The target is the bacterial addiction module toxin RelE.

Target sequence: MGYKLSIEKPALKTLKKIPKPYKQKIIETINMLKDNPKPLGAKKLVGRDGWRIRINDYRIIYITKESISTILVISIGHRKNIYRH

Starting antibody Fv, with heavy (HC) and light (LC) chains each numbered sequentially: VH: QVQLVESGGGVVRPGRSLRLSCAASGFIISDYDTNWVRQAPGKGLEWVAYITKYGLRQYYRDSVKGRFTISRDDSKNTLYLQMNSLRTEDTAVYYCARDGSSDIYNLDSIGTFDVWGLGTTVTVSS VL: DIVMTQSPLSLSVTPGEPASISCRSSQSFFDNNDNNDPDWYLQKPGHSPQLLIYLTSNRASGVPDRFSGSGSGTEYTLKISRVEAEDVGVYYCMQGYYYTYTFGQGTKLEIK

Predicted starting complex, target first:
């Protein structure tokens, strides 16, 4: 059972700029969400819909829509910019 | 050939509604995020609304929030803009536009509005 | 909220000479780590807009290499190394910010 994956353009722009060892790890993690949208280490966001996963100094923010088996990655950011979406 | 064609424009009085359609051909609209952009006569471009593929999220410029609704019917390969409570300031040519990328495996192909429609004219006047 | 300011709003260039257009975002201090990389679009007279540059410096397919983009933070520039007659039209920068998109006012380029 696999999820469809969508990613917002700001998150894609950020991903393009991330150095290769971290970029690859982030891509691998996002791809694994298609098989398991709530893996170990995923945390539900406080006060809003969605989840976050931390990878080194980066965090991935995403939402799931179970009715259509779809994941939307809404932001990728460096941890010191945690107030951004 | 990749093409977007808008329709549904016209002349209406303030307070009325119109629904714009944007038919895609030469590509599958469900593979892309899509937008509406408008241009008032003699003025610059103004982004109006954005909808992600699969319809999960919609985003609007502040001046149209609550009045306009972007939607899509992927089975008809068509994007829509429902415009309610129209104002004279909404007078413009309306373009639909395809977002050129949402693929995490091909970041070298990221583009924002890589295909534009021909435009449909909306005139709101008393 | 976000204002994209282009400069100049109009320029007239002798064929073969360079042209430079600036684009500035109003939200530099709040979004220092934001992904502010703009696109650039050209609208030729009587036509729909077309993508020239995306993510600050990447040329879209079919765009001649005389077009280049650069910049960072809140200041971005489109350069045309040698202006040709086909380059006339209105140039727009566009930036995505917090799930919204904003175009600059446009820069009209004409040939002297």
């Amino acid at each position: 059972m696999g999820y469809k994956l969508s990613i917002e353009k700001p998150a894609l722009k950020t991903l393009k700029k991330i150095p290769k060892p971290y970029k690859q790890k982030i891509i691998e993690t996002i791809n694994m969400l298609k098989d398991n949208p709530k893996p170990l280490g995923a945390k539900k966001l406080v006060g809003r819909d969605g989840w976050r996963i931390r990878i080194n100094d980066y965090r991935i923010i995403y939402i799931t829509k179970e009715s259509i088996s779809t994941i939307l990655v809404i932001s990728i950011g460096h941890r010191k910019n945690i107030y951004r979406h | 050939q990749v093409q977007l064609v808008e329709s549904g424009g016209g002349v209406v009085r303030p307070g009325r509604s119109l629904r714009l359609s944007c038919a895609a051909s030469g590509f599958i609209i469900s593979d892309y995020d899509t937008n509406w952009v408008r241009q008032a006569p003699g003025k610059g471009l103004e982004w109006v609304a954005y909808i992600t593929k699969y319809g999960l999220r919609q985003y609007y410029r502040d001046s149209v929030k609550g009045r306009f609704t972007i939607s899509r019917d992927d089975s008809k390969n068509t994007l829509y803009l429902q415009m309610n409570s129209l104002r004279t300031e909404d007078t413009a040519v309306y373009y639909c536009a395809r977002d050129g990328s949402s693929d995490i495996y091909n970041l070298d192909s990221i583009g924002t509005f890589d295909v534009w429609g021909l435009g449909t004219t909306v005139t709101v006047s008393s | 909220d976000i204002v994209m300011t282009q400069s100049p709003l109009s320029l007239s260039v002798t064929p073969g000479e360079p042209a430079s257009i600036s684009c500035r975002s109003s939200q530099s201090f709040f979004d220092n780590n934001d992904n502010n990389d703009p696109d650039w679009y050209l609208q030729k007279p009587g036509h729909s807009p077309q993508l020239l540059i995306y993510l600050t410096s990447n040329r879209a397919s079919g765009v001649p290499d005389r077009f280049s983009g650069s910049g960072s933070g809140t200041e971005y520039t489109l350069k045309i190394s040698r202006v040709e007659a086909e380059d006339v039209g209105v140039y727009y920068c566009m930036q995505g910010y917090y799930y919204t998109y904003t175009f600059g006012q446009g820069t009209k380029l004409e040939i002297k």

All structures and outcomes here are computed predictions, and none comes from an experiment.

Step 1 is LC D34S, for which we'd expect binding on par with the starting design. The CDR-L1 aspartate has no steady partner, and serine only grazes target K17. The starting design remains the parent, the best design so far and the base for the next replacement.

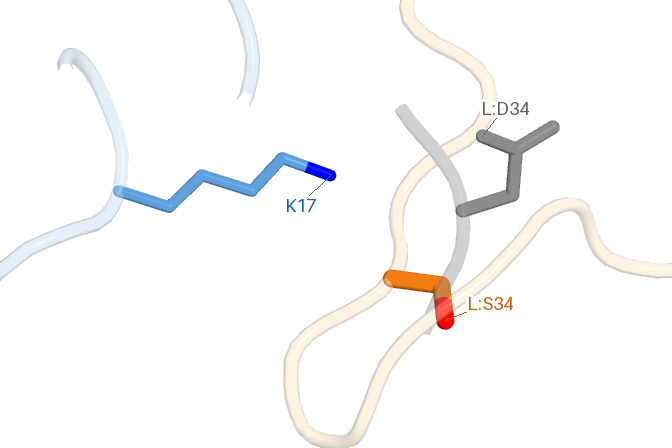
LC D34S near target K17, with the old side chain gray, the new one orange and target residues blue. Throughout, dashed lines are the polar contacts of just the one model drawn; some don't hold up in repeat predictions, and the text doesn't count them.

After HC L107M in step 2, the interface is plausibly as stable as before. The CDR-H3 leucine rests against target helix residues L15 and K16, while methionine reaches target K23 and I27 in a shifted pose. One patch seems to be traded for another, and the parent stays.

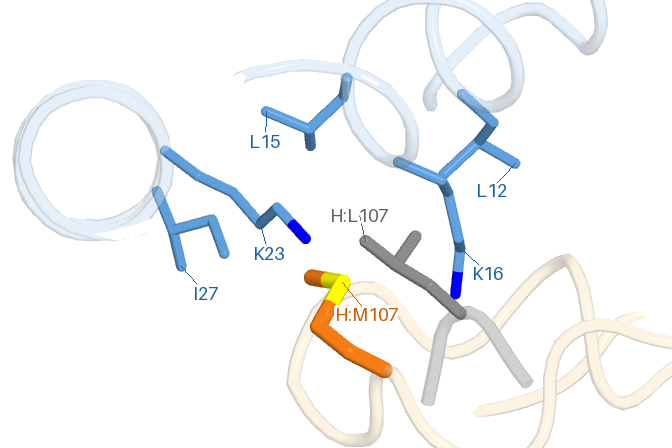
HC L107M with target L12, L15, K16, K23 and I27.

In step 3, the model suggests that LC F30L + LC D34G leaves affinity about where it was. Neither side chain at LC 30 engages the target, and the glycine only brushes target K17. CDR-H3 gains backbone hydrogen bonds to target K9 without evident benefit, and the pair is not kept.

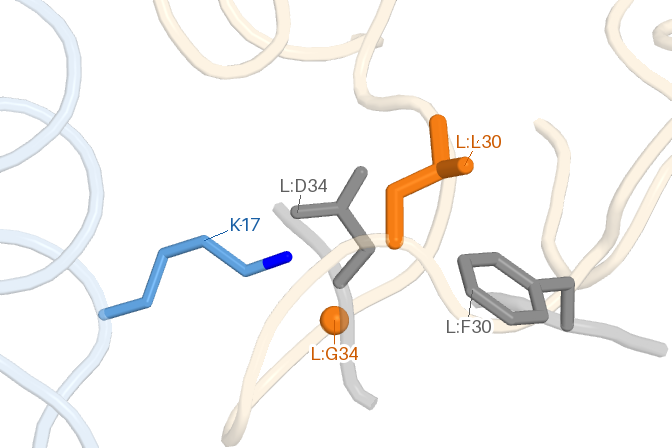
LC F30L + LC D34G with target K17.

For HC Y50E, step 4, we'd expect binding much like the parent's. The CDR-H2 tyrosine hardly reaches target K9, whereas glutamate forms a salt bridge with it. The cost of stripping water from the new charge may cancel that gain. Tyrosine stays.

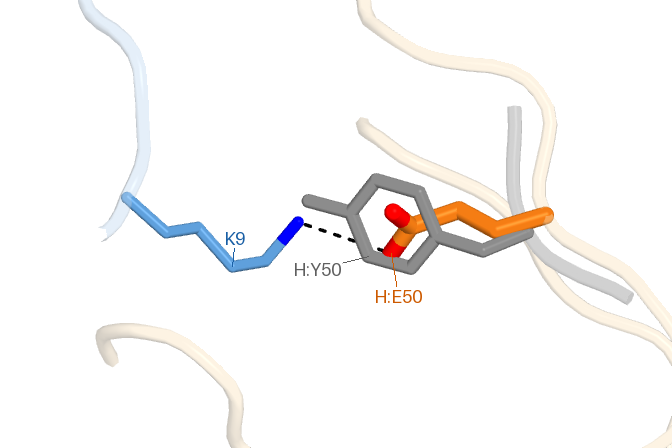
HC Y50E with target K9.

With HC T52I + LC T56S in step 5, the interface is plausibly more stable. In CDR-H2, threonine only skims target S6, while the larger, nonpolar isoleucine lies against target S6 and E8. LC 56 has no steady contact either way, so the contacts point to HC 52, though the pair does not isolate it. Both replacements enter the parent.

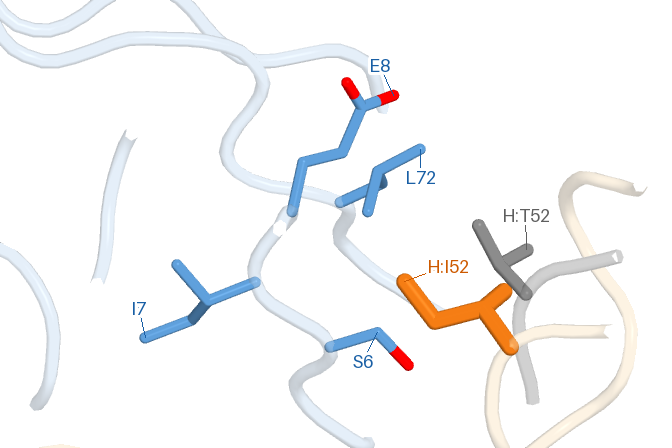
HC T52I with target S6, I7, E8 and L72.

In step 6, the model suggests that HC R57W leaves affinity far lower. The CDR-H2 arginine forms a salt bridge with target E8 and leans on target L72. Tryptophan covers target strand residues I63, K65 and L72, but this wider packing apparently cannot replace the charge pair. Arginine stays.

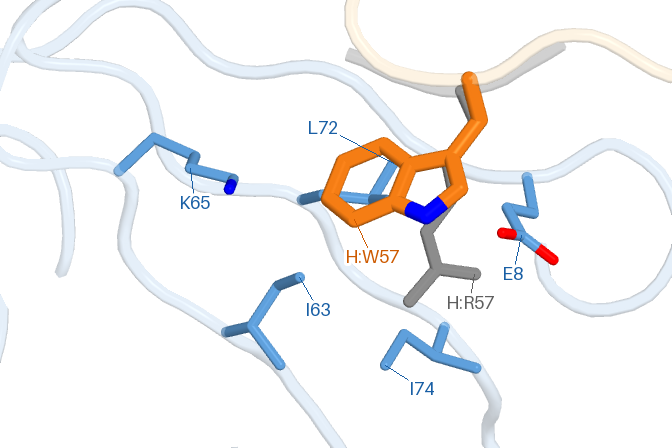
HC R57W with target E8, I63, K65, L72 and I74.

For HC D33S + HC Y105W, step 7, we'd expect stronger binding than the parent's. Serine gives up a CDR-H1 salt bridge to target K9. In CDR-H3, tryptophan spans target helix residues I27 and N31, where the parent's tyrosine meets only I27. The broader ring may outweigh the lost bridge, but this step cannot separate the two. Both are carried forward.

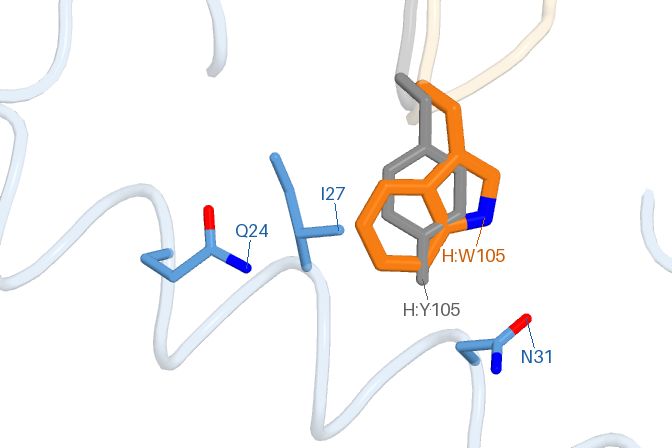
HC Y105W with target Q24, I27 and N31.

After LC Y101W in step 8, the interface is plausibly much less stable. The CDR-L3 tyrosine lightly touches target K9, and tryptophan finds no steady partner. HC Y54 also loses target L5, and HC I104 loses target L15, so the bulkier ring may disturb how the Fv sits. The parent is unchanged.

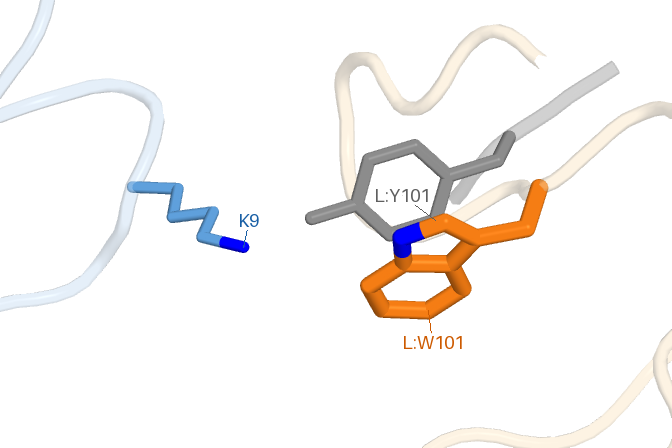
LC Y101W with target K9.

In step 9, the model suggests that HC I52Y leaves affinity far lower. Isoleucine sits against target E8, in a space that may be too small for an aromatic ring. The variant cannot be placed on the target reliably, so its contacts offer no explanation. Isoleucine stays.

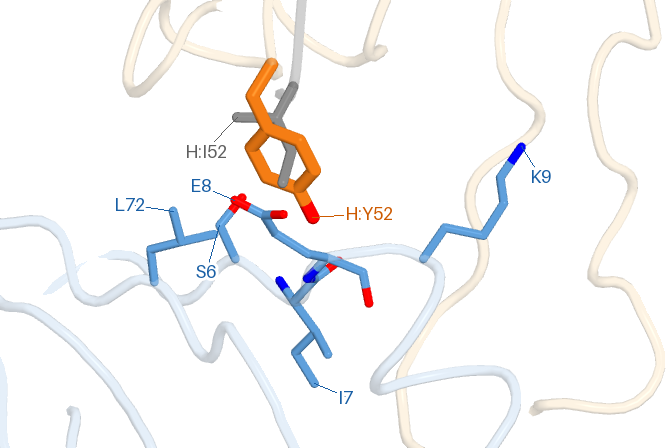
HC I52Y with target S6, I7, E8, K9 and L72.

For LC D37L, step 10, we'd expect weaker binding than the parent's. The CDR-L1 aspartate forms a salt bridge with target K17, whereas leucine makes no steady contact, and LC L55 comes away from target K13 and K16. This lysine-rich helix seems to prefer an acidic neighbor, and aspartate stays.

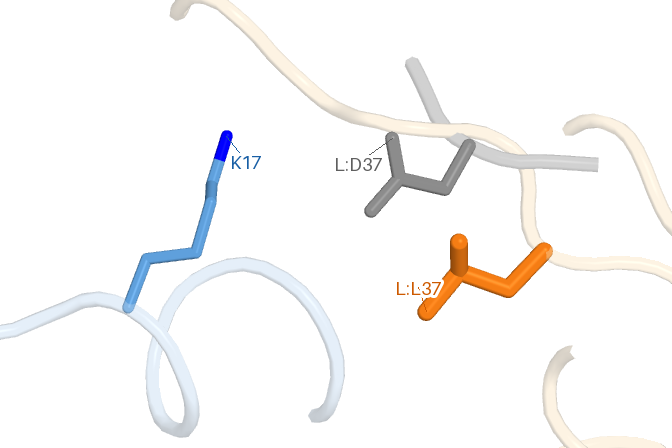
LC D37L with target K17.

With HC I110R in step 11, the interface is plausibly less stable. The CDR-H3 isoleucine nestles among target L12, K13 and K16. Arginine holds none of them, perhaps because the lysines repel it. The pose shifts, and HC W105 loses target I27. The replacement is dropped.

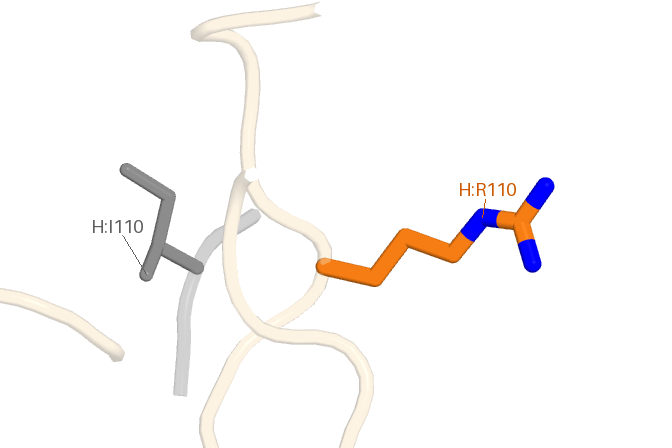
HC I110R, with no target residue near enough to draw.

In step 12, the model suggests that HC D99R leaves affinity far lower. The CDR-H3 aspartate is just within reach of target K9, and arginine grazes target K9 and L12, while HC I104 loses target L15 and I27. A long cation beside a lysine probably unsettles the loop. Aspartate stays.

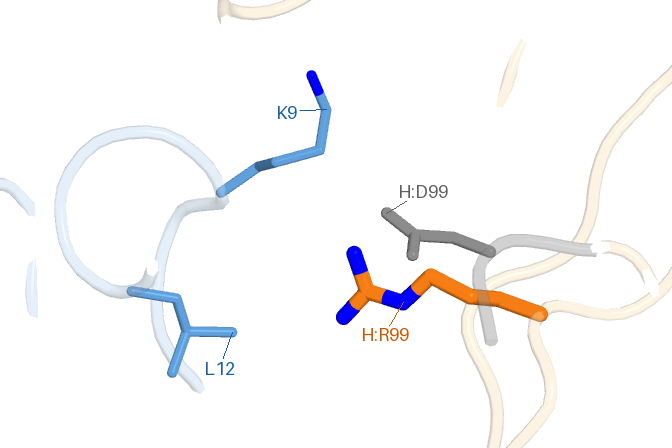
HC D99R with target K9 and L12.

For LC G96L, step 13, we'd expect stronger binding than the parent's. The CDR-L3 glycine scarcely meets target K13, while leucine presses against target K9, which also gains a hydrogen bond from HC S33. Leucine likely fills a gap along the lysine's hydrocarbon stem. This variant becomes the parent.

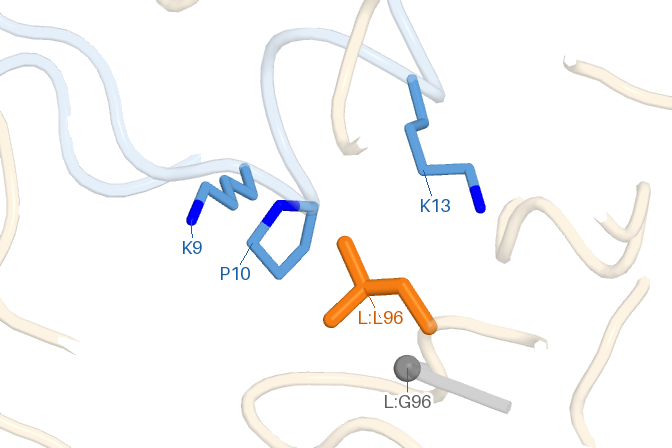
LC G96L with target K9, P10 and K13.

After HC Y50T + LC D37K in step 14, the interface is plausibly much less stable. Threonine loses the packing that HC Y50 now makes against target K9. At LC 37, the salt bridge to target K17 gives way to a positive charge close to target K16, and the pose shifts. Either replacement could contribute, and neither is kept.

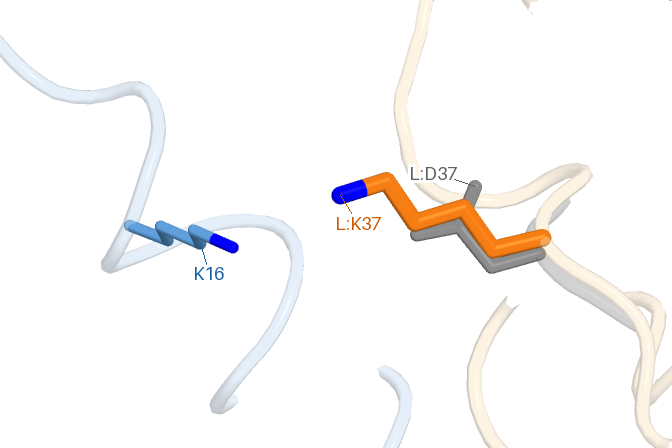
LC D37K with target K16.

In step 15, the model suggests that HC S33D leaves affinity higher than before. Restoring aspartate turns a hydrogen bond with target K9 into a salt bridge, and HC I52 regains target E8. This implies that HC Y105W drove the gain in step 7, although LC L96 has since changed the surroundings. Aspartate is carried forward.

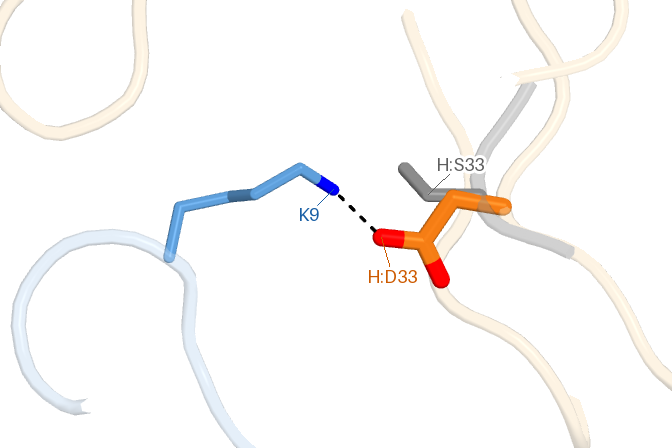
HC S33D with target K9.

For HC I52T + HC L107V, step 16, we'd expect much weaker binding than the parent's. Threonine lets go of target E8, and the shorter valine keeps target K16 but falls short of target L15. Both remove nonpolar surface, so the loss cannot be assigned to one alone. The parent stays.

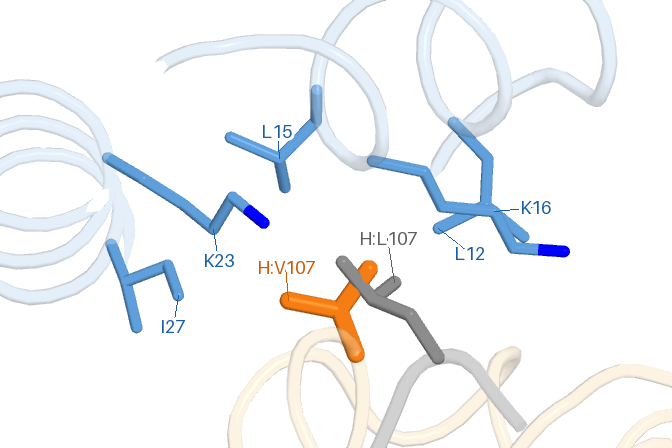
HC L107V with target L12, L15, K16, K23 and I27.

With HC G111Y in step 17, the interface is plausibly less stable. The CDR-H3 glycine has a faint contact with target K9, tyrosine has no steady one, and HC I52 moves from target E8 to L72. The contacts explain little, though the loop may need glycine's small size or flexibility. Glycine stays.

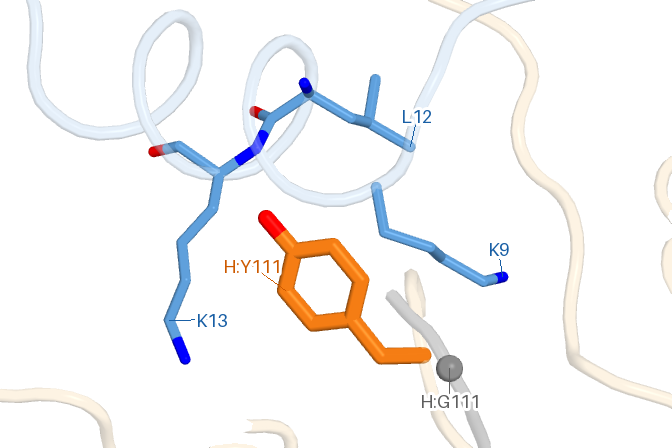
HC G111Y with target K9, L12 and K13.

The best design overall is the step 15 variant, which differs from the start by HC T52I + HC Y105W + LC T56S + LC G96L. It is predicted to bind far better than the start, with a confidently modelled interface.

Its sequence: VH: QVQLVESGGGVVRPGRSLRLSCAASGFIISDYDTNWVRQAPGKGLEWVAYIIKYGLRQYYRDSVKGRFTISRDDSKNTLYLQMNSLRTEDTAVYYCARDGSSDIWNLDSIGTFDVWGLGTTVTVSS VL: DIVMTQSPLSLSVTPGEPASISCRSSQSFFDNNDNNDPDWYLQKPGHSPQLLIYLSSNRASGVPDRFSGSGSGTEYTLKISRVEAEDVGVYYCMQLYYYTYTFGQGTKLEIK

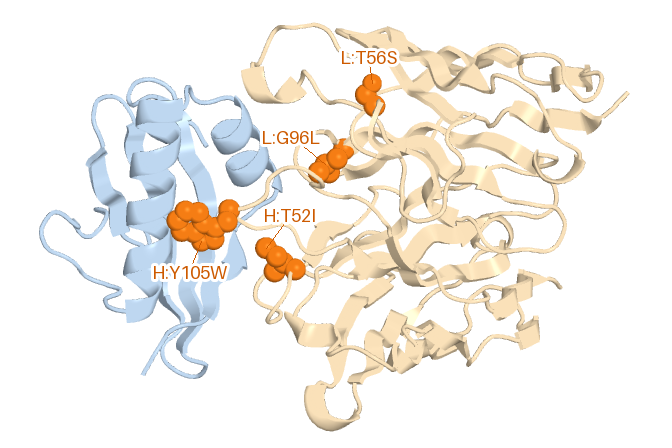
The whole final complex, with the target pale blue, the binder pale orange and side chains that differ from the start as orange spheres.

Against RelE, the predictions favor matched charges surrounded by close nonpolar packing. Target K9 pairs with the acids HC D33 and HC D99, with LC L96 alongside, although another acid at HC 50 brings no clear gain. Target E8 takes a cation at HC R57, a hydrogen bond from HC Y59 and a medium-sized aliphatic neighbor at HC I52. HC Y54 and HC L56 cover the adjoining strands.

On the target's helices, the predictions favor a hydrophobic CDR-H3. HC I104, HC L107 and HC I110 cover the face around target L12, L15, K16 and I30, and a large aromatic at HC 105 lies over target I27 and N31. Aspartate is the preferred residue among those tried at LC 37, although its bridge to target K17 does not appear in the final model.

The changes to avoid are positive charges facing the target's lysines (HC 99, HC 110 and probably LC 37), trading the HC R57 salt bridge for packing, and added aromatic bulk at HC 52, HC 111 or LC 101. Shortening HC 52 and HC 107 together is also disfavored, while LC 30 and LC 34 appear tolerant of the replacements tried.